Side-chain changes in a minibinder for a PAS domain-containing protein

The target was a PAS domain-containing protein from Thiolapillus sp., and the sequence used may be only part of the full protein.

Target sequence: MAGSERLHSLAPDVPVIILTNFMDDELATRAVREGAQDYLIKKEVDTALLNKSIRYAIERQKSDAALRESEERYALAVAGASEGIWDWNIRTGEAYFSPRWQDLVGVFQENVTAHIDHWFDRVHPDDLPPLQAALQAHFRDVQTHFEYEHRVMHEEGEYRWMLVRGQAICDARDKCYRMAGSMADTTERRRAEQQLLHDALHDGLMDLPNRSLFMDRLDQAIR

The site ran along the target's C-terminal helices and reached the edge of nearby strands. The binder had 83 residues, forming two helices joined by a loop.

Starting binder: SEERRRRLLRLRAAAQREFASSGAEFEVLKAMAEVLLDGFRREQPVSSRDAMSTVAGLRANNARSRRAMRAFQEEFARILASS

Modelled complex:
Amino acid sequence: MAGSERLHSLAPDVPVIILTNFMDDELATRAVREGAQDYLIKKEVDTALLNKSIRYAIERQKSDAALRESEERYALAVAGASEGIWDWNIRTGEAYFSPRWQDLVGVFQENVTAHIDHWFDRVHPDDLPPLQAALQAHFRDVQTHFEYEHRVMHEEGEYRWMLVRGQAICDARDKCYRMAGSMADTTERRRAEQQLLHDALHDGLMDLPNRSLFMDRLDQAIR
Amino acid sequence: SEERRRRLLRLRAAAQREFASSGAEFEVLKAMAEVLLDGFRREQPVSSRDAMSTVAGLRANNARSRRAMRAFQEEFARILASS
């Protein structure tokens, strides 16, 4: 055994065998004494480096697995929600719009990397200045969550109400450089709420006791 | 019959004061409601908080008016039933 592995170890093609084999018979060790001292030192250093490399590889695999699980959890949460996702690079104007975001405005096959103006250009003209003011207010105080409901032009030519939620990220100088969040179509819920309020206002205006009739009856009884 | 007439006159005065007060409040609420309804008609953004506050005010004023009307009608009936 040791002689056979030593012969394979000593063969010119065996630098690989010696580097990985700790079958350490005295004969093999003594046969490589001048090289063995180098090998032992190199093996001890190589062994420590190998252990460190294995630990780094294990930690990297754990980190990669944790990242993959986090990405899967995020994707599942997004798929389970009916909201579009957006991610805006404030410095460059580039923005990501998820497929659901594109569905909400009726755009299909759009490049996932686009310009933030794909959003702003669709905003109702009366809503754009207040939206920009709300964004600037959020940039001055990122401790608040951004939330804004506004009208967005759908590709089919009608406005829809969209609720946008987001959070800006600022650098150490409090200059915001990125903002990400969600968008939901609130048109039907808003229409239902507005219809209920409209009907309640009308009911309130029409739901009065007949004061004139009572006063007339009272006046007749006085006479 | 003099006592009945005197009670009816007091009832009329009380009703006049109450209806004038709740009517004035109603006119303010009506003006607020008409602004909100105009916003709905024009498809403009309408504050849900303002609309809900106005609805609550209208409901409260209507409830006040109904309570008062019921009390006045009951007193009216009591006066007519008394000799």

Every structure here was computed, and every verdict on binding came from a prediction about the interface, not from a measurement. Each mutant was compared with the parent sequence, meaning the best design up to that point. All changes were in the binder.

1. Ser22→Asp/Met69→Asp ranked far below the parent sequence, with no reliable binding pose. Ser22, in helix 1, had hydrogen-bonded to target Arg211, while Met69, in helix 2, lay against target Pro209, Arg211 and Phe214. Burying carboxylates beside a nonpolar patch may have cost more than the nearby arginine could repay.

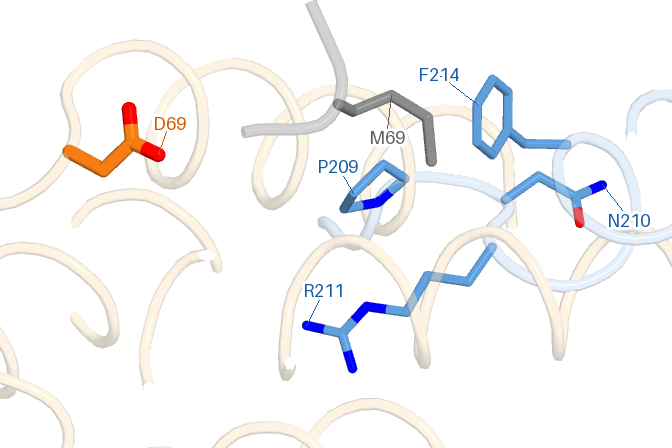
Met69→Asp overlaid on the parent pose near target Pro209, Arg211 and Phe214, with the old side chain gray, the new one orange and target residues blue. Here and below, any dashes link polar atoms that lie close in one sampled model; the text counts only contacts that most of the models share.

2. With Phe19→Leu/Leu36→Val/Arg66→Glu, predicted affinity decreased sharply, and the binder could not be placed with confidence. Phe19 had covered target Arg211, Phe214 and Met215, Leu36 had touched target Leu201, and Arg66 had formed a salt bridge with target Asp207. Smaller nonpolar side chains and a reversed charge were all plausible causes.

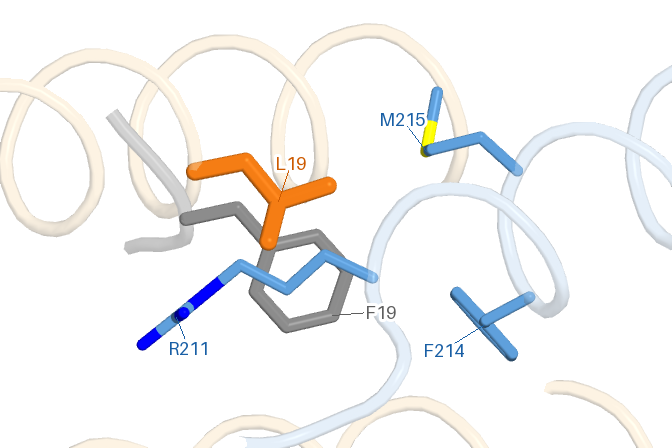
Phe19→Leu beside target Arg211, Phe214 and Met215.

3. Leu8→Val/Leu37→Val/Ser65→Met was predicted to be very harmful and left the pose uncertain. Leu8 had nestled against target Leu218, Ala221 and Ile222, and Leu37 against target His198, Leu201 and His202. Valine is shorter and less suited to helices, while methionine could not reproduce the hydrogen bond from Ser65 to target Arg211.

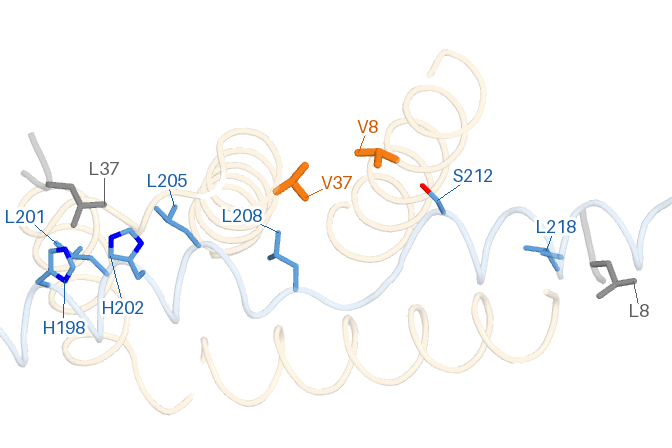
Leu37→Val and Leu8→Val overlaid on the parent pose, with target His198, Leu201, His202 and Leu218.

4. Gln16→Phe/Arg66→Tyr also ranked far lower, without a dependable pose. Gln16 had rested on target Met215, where a rigid ring might have been crowded. Tyrosine at 66, like glutamate before it, lacked the positive charge that paired with target Asp207, though neither replacement was tried alone.

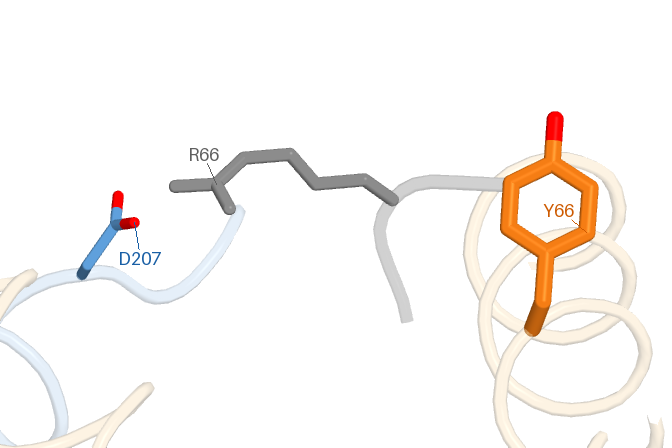
Arg66→Tyr overlaid on the parent pose beside target Asp207.

5. Phe19→Gln/Lys30→Arg greatly decreased predicted affinity, and no convincing complex emerged. Lys30 had lain against target Leu205, and arginine kept its charge but had a broader tip. Both replacements of Phe19 removed the ring, suggesting that the surface around target Phe214 and Met215 suited a large aromatic partner.

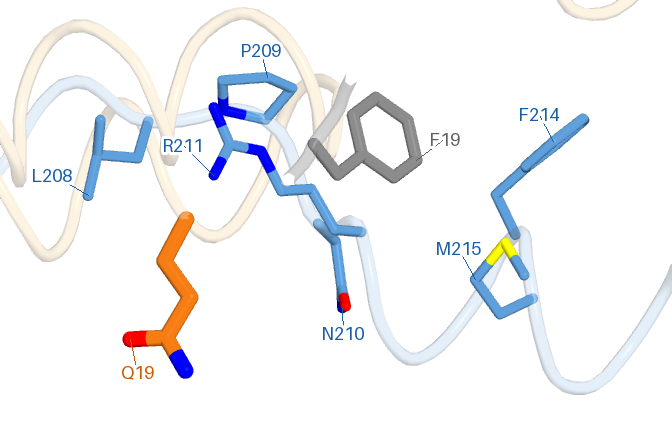
Phe19→Gln overlaid on the parent pose near target Arg211, Phe214 and Met215.

6. Phe40→Val/Ala51→Leu/Phe76→Leu ranked far higher and became the parent sequence. Val40 kept target Gln194 but gave up Leu197 and His198, while Leu51 added target Glu193 to its Leu197 contact. Leu76 kept target Phe214 and released Arg217, Leu218 and Ala221. The pose shifted, bringing binder Phe26 and Lys30 onto target Leu201 in place of binder Leu36 and Leu37. The gain probably came from this reseating, but no single change could be credited.

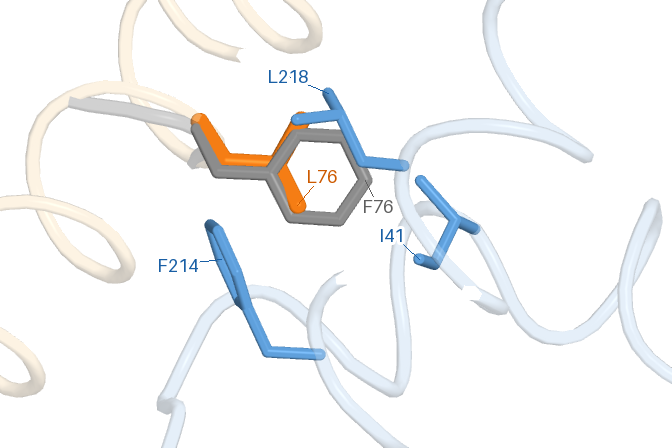
Phe76→Leu near target Ile41, Phe214 and Leu218, with the old binder overlaid on the new pose.

7. Leu80→Val was predicted to be harmless but no help, and was not kept. Near the end of helix 2, Leu80 had touched target Ile41, whereas valine found no lasting partner. That peripheral contact apparently mattered little.

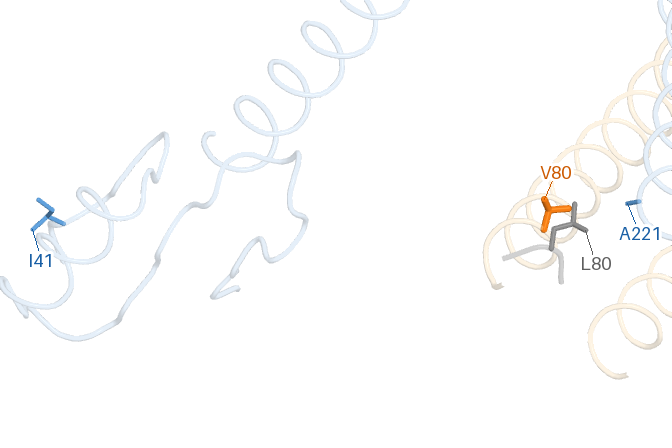
Leu80→Val near target Ile41 and Ala221.

8. Gln44→Glu/Leu51→Val/Asn62→Leu left predicted affinity about unchanged, so the parent sequence stayed. Loop residue Gln44 had only grazed target Trp161 and Arg190, and glutamate made no consistent contact. Val51 still reached target Glu193 and Leu197. Leu62 traded a hydrogen bond with target Asp203 for packing against Asp203 and Asp207. Either these changes were minor or their effects cancelled.

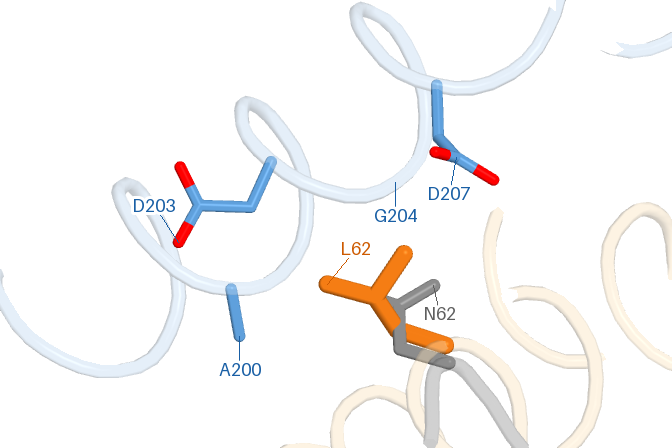
Asn62→Leu among target Ala200, Asp203, Gly204 and Asp207.

9. Arg12→Trp/Leu80→Trp ranked far lower, and its placement was unreliable. Arg12 had done two jobs, laying its chain across target Met215, Leu218 and Ile222 and pairing its charge with target Asp219. Tryptophan could not form that salt bridge, and the added bulk at 80 may also have interfered.

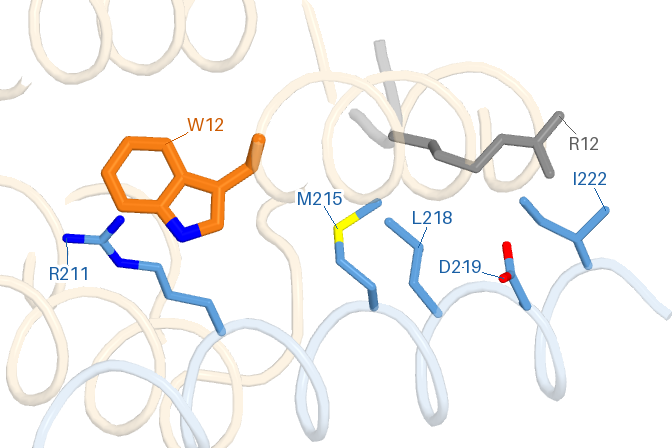
Arg12→Trp overlaid on the parent pose near target Met215, Leu218, Asp219 and Ile222.

10. Pro45→Arg increased predicted affinity and was carried forward. In the loop, proline had sat against target Trp161. Arginine instead lay on target Tyr148 and hydrogen-bonded to the backbone of Glu149, while the backbone of binder Gln44 gained a hydrogen bond to target Arg190. A long hydrogen-bond donor seemed to suit the target's strands, and removing proline may have let the loop adjust.

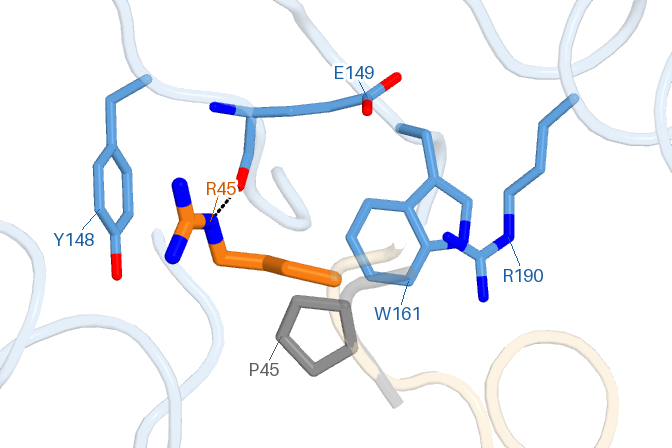
Pro45→Arg with target Tyr148, Glu149, Trp161 and Arg190.

11. For Ala33→Ile/Arg59→His/Phe72→Ile, predicted affinity fell steeply and no trustworthy pose remained. Ala33 had faced target Leu197, Arg59 had formed a salt bridge with target Glu71, and Phe72 had met target Phe214. Crowding at 33, a lost charge and a lost aromatic pairing could each have contributed.

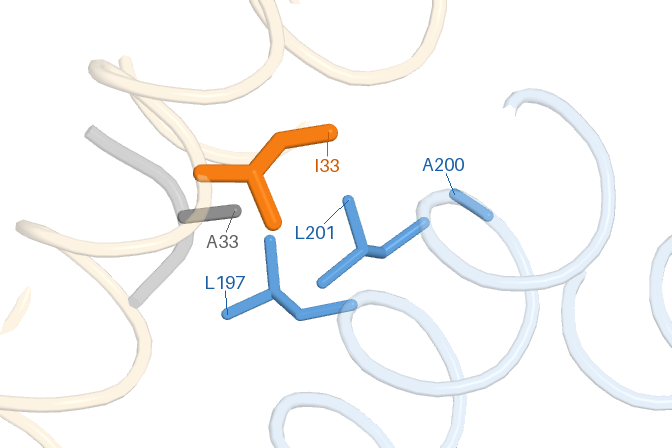
Ala33→Ile beside target Leu197, Ala200 and Leu201.

12. Leu37→Arg/Arg45→Pro ranked lower. Leu37 had touched target Gln194, Leu197 and His198, but arginine kept only Leu197. Pro45 returned to target Trp161, giving up the contacts with Tyr148 and Glu149. Undoing a helpful change could have explained the decline, leaving the cost of Arg37 unclear.

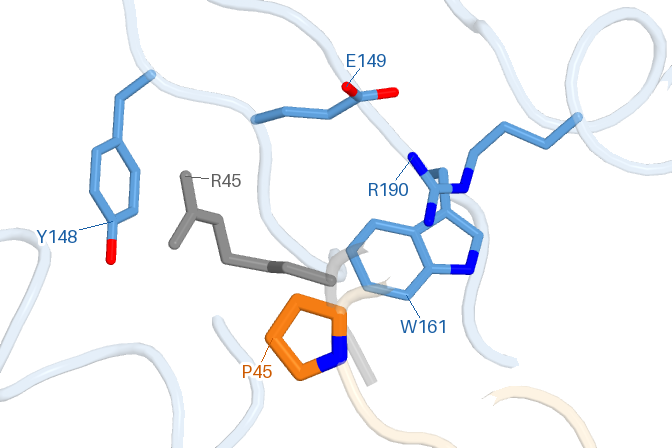
Arg45→Pro with target Tyr148, Glu149, Trp161 and Arg190.

13. Ala33→Trp/Glu43→Asp was predicted to be strongly harmful. Asp43 preserved the salt bridge to target Arg151, and Trp33 added a contact with target Leu201 and a hydrogen bond to the Leu197 backbone. However, binder Lys30 lost target Leu205, and binder Leu37 lost target Gln194 and Leu197. The large ring may have displaced its neighbors, consistent with limited room at 33.

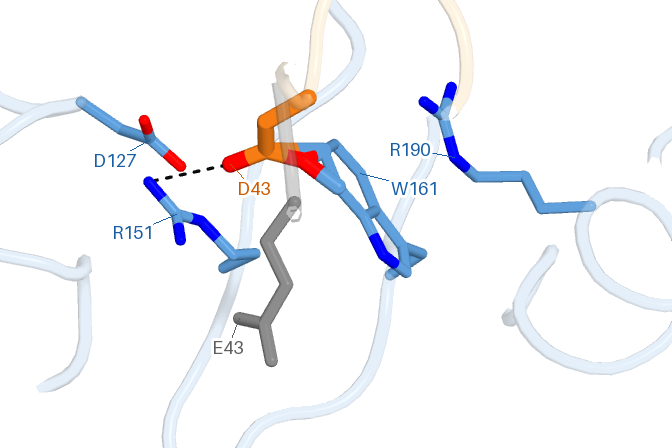
Glu43→Asp near target Arg151, Trp161 and Arg190.

14. Val40→Phe/Leu51→Ala ranked higher and became the parent sequence. Phe40 retained valine's contacts with target Arg190 and Gln194 and added Glu193, while Ala51 only brushed target Leu197. Binder Phe19 also gained target Phe214, and binder Leu76 gained target Arg217. Both changes restored starting residues, so of the three changes in mutant 6, only Leu76 remained.

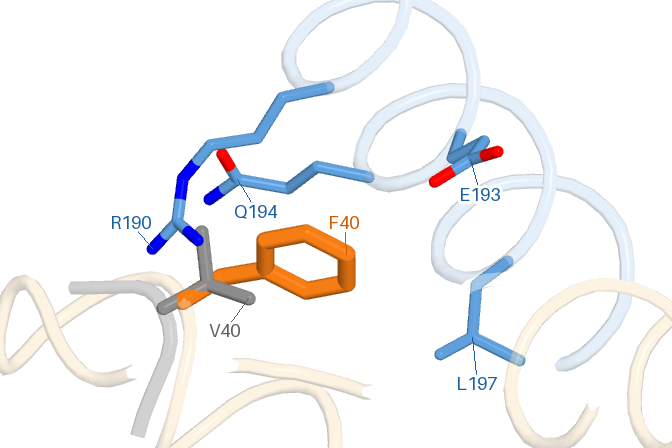
Val40→Phe among target Arg190, Glu193, Gln194 and Leu197.

15. Lys30→Arg/Val55→Ile/Leu76→Phe caused a large decrease in predicted affinity. Arg30 lost target Leu201, Ile55 moved from target Leu196 toward Ala200 and Leu201, and Phe76 regained target Leu218 and Ala221. The pose shifted and several starting contacts returned, including binder Phe26 against target Leu208. This suggested that leucine at 76 favored the higher-ranking arrangement, although the change was never isolated.

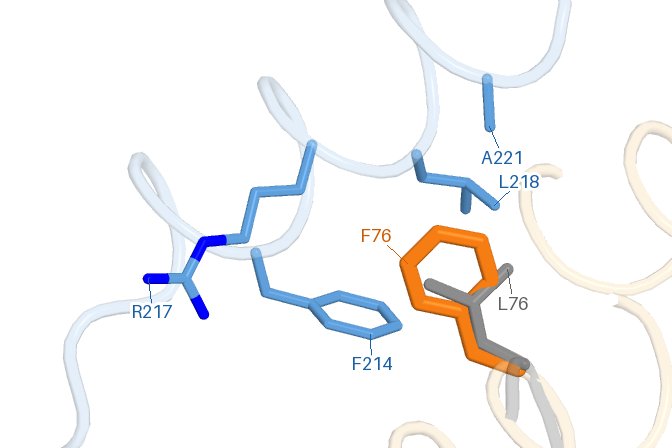
Leu76→Phe near target Phe214, Arg217, Leu218 and Ala221, with the old binder overlaid on the new pose.

16. Glu43→Trp/Val46→Ala/Arg59→Gln ranked far lower and yielded no credible pose. All three original residues had only skimmed the target: Glu43 near Arg151, Trp161 and Arg190, Val46 near Glu149 and Arg190, and Arg59 near Leu196 and Ala200. Such light contacts did not explain so large an effect.

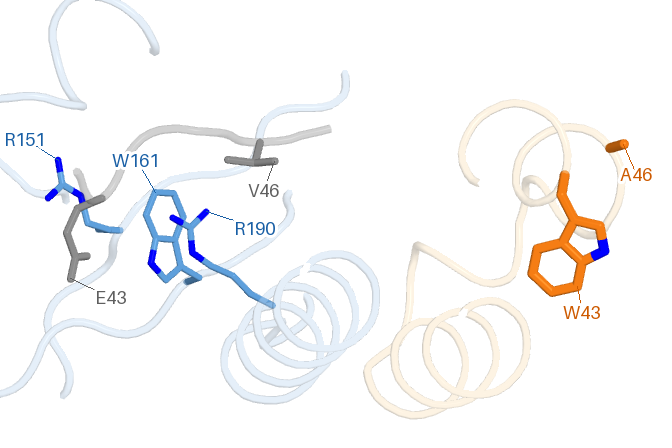
Glu43→Trp and Val46→Ala overlaid on the parent pose near target Arg151, Trp161 and Arg190.

17. Leu37→Ile was predicted to be very harmful. Leucine had contacted target Leu197 and His198, whereas isoleucine contacted His198 and Leu201. The two are isomers, so shape was the likely cause. Isoleucine, like the valine tried earlier, branches next to the backbone and may have fitted this helical position poorly.

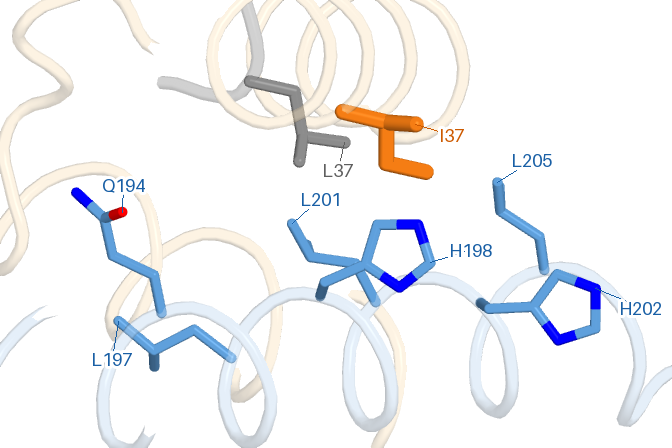
Leu37→Ile near target Leu197, His198 and Leu201.

18. With Arg5→Trp/Lys30→Ser/Leu80→Tyr, the mutant ranked far lower and could not be docked reliably. Arg5 had hydrogen-bonded to the backbone of target Ile222, and Lys30 had stretched across target Leu201 and Leu205, a span serine could hardly cover. Leu80 had only skirted target Arg217 and Ala221. The three effects could not be separated.

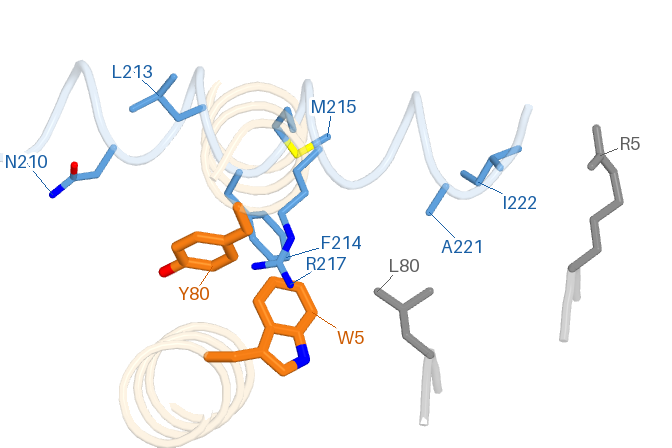
Leu80→Tyr and Arg5→Trp overlaid on the parent pose, with target Phe214, Arg217, Ala221 and Ile222.

The best design was mutant 14. It differed from the start only by Pro45→Arg/Phe76→Leu, yet ranked far higher and had a confidently predicted interface.

Final binder: SEERRRRLLRLRAAAQREFASSGAEFEVLKAMAEVLLDGFRREQRVSSRDAMSTVAGLRANNARSRRAMRAFQEELARILASS

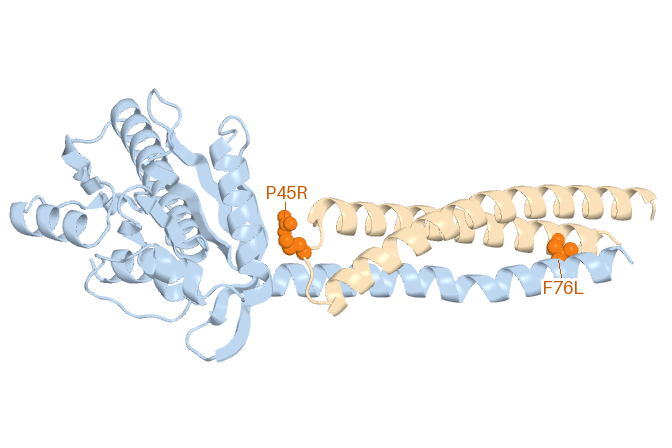
The whole final complex, with the target pale blue, the binder pale orange and the side chains that differ from the start as orange spheres.

The predictions favored a binder that covered two nonpolar patches on the target's helices. Target Phe214, Met215, Leu218 and Ile222 were met by binder leucines at 8, 9, 11 and 76, phenylalanines at 19 and 72, and Met69. Target Leu197, Leu201 and Leu205 were met by binder Phe26, the long chain of Lys30, a small Ala33, and Leu36, Leu37, Val55 and Leu58. Binder Phe40 extended this packing toward target Arg190 and Gln194.

Around those patches, the favored design supplied matching polar groups: Arg12 for target Asp219, Arg66 for target Asp203 and Asp207, serines at 22 and 65 for target Arg211, and Arg45 for the backbone of target Glu149. The clearest evidence, from single changes, favored arginine over proline at 45 and leucine over isoleucine at 37. Combined changes argued more tentatively against bulk at 33, phenylalanine at 76, a carboxylate at 69, and removing the ring at 19 or the positive charges at 12 and 66.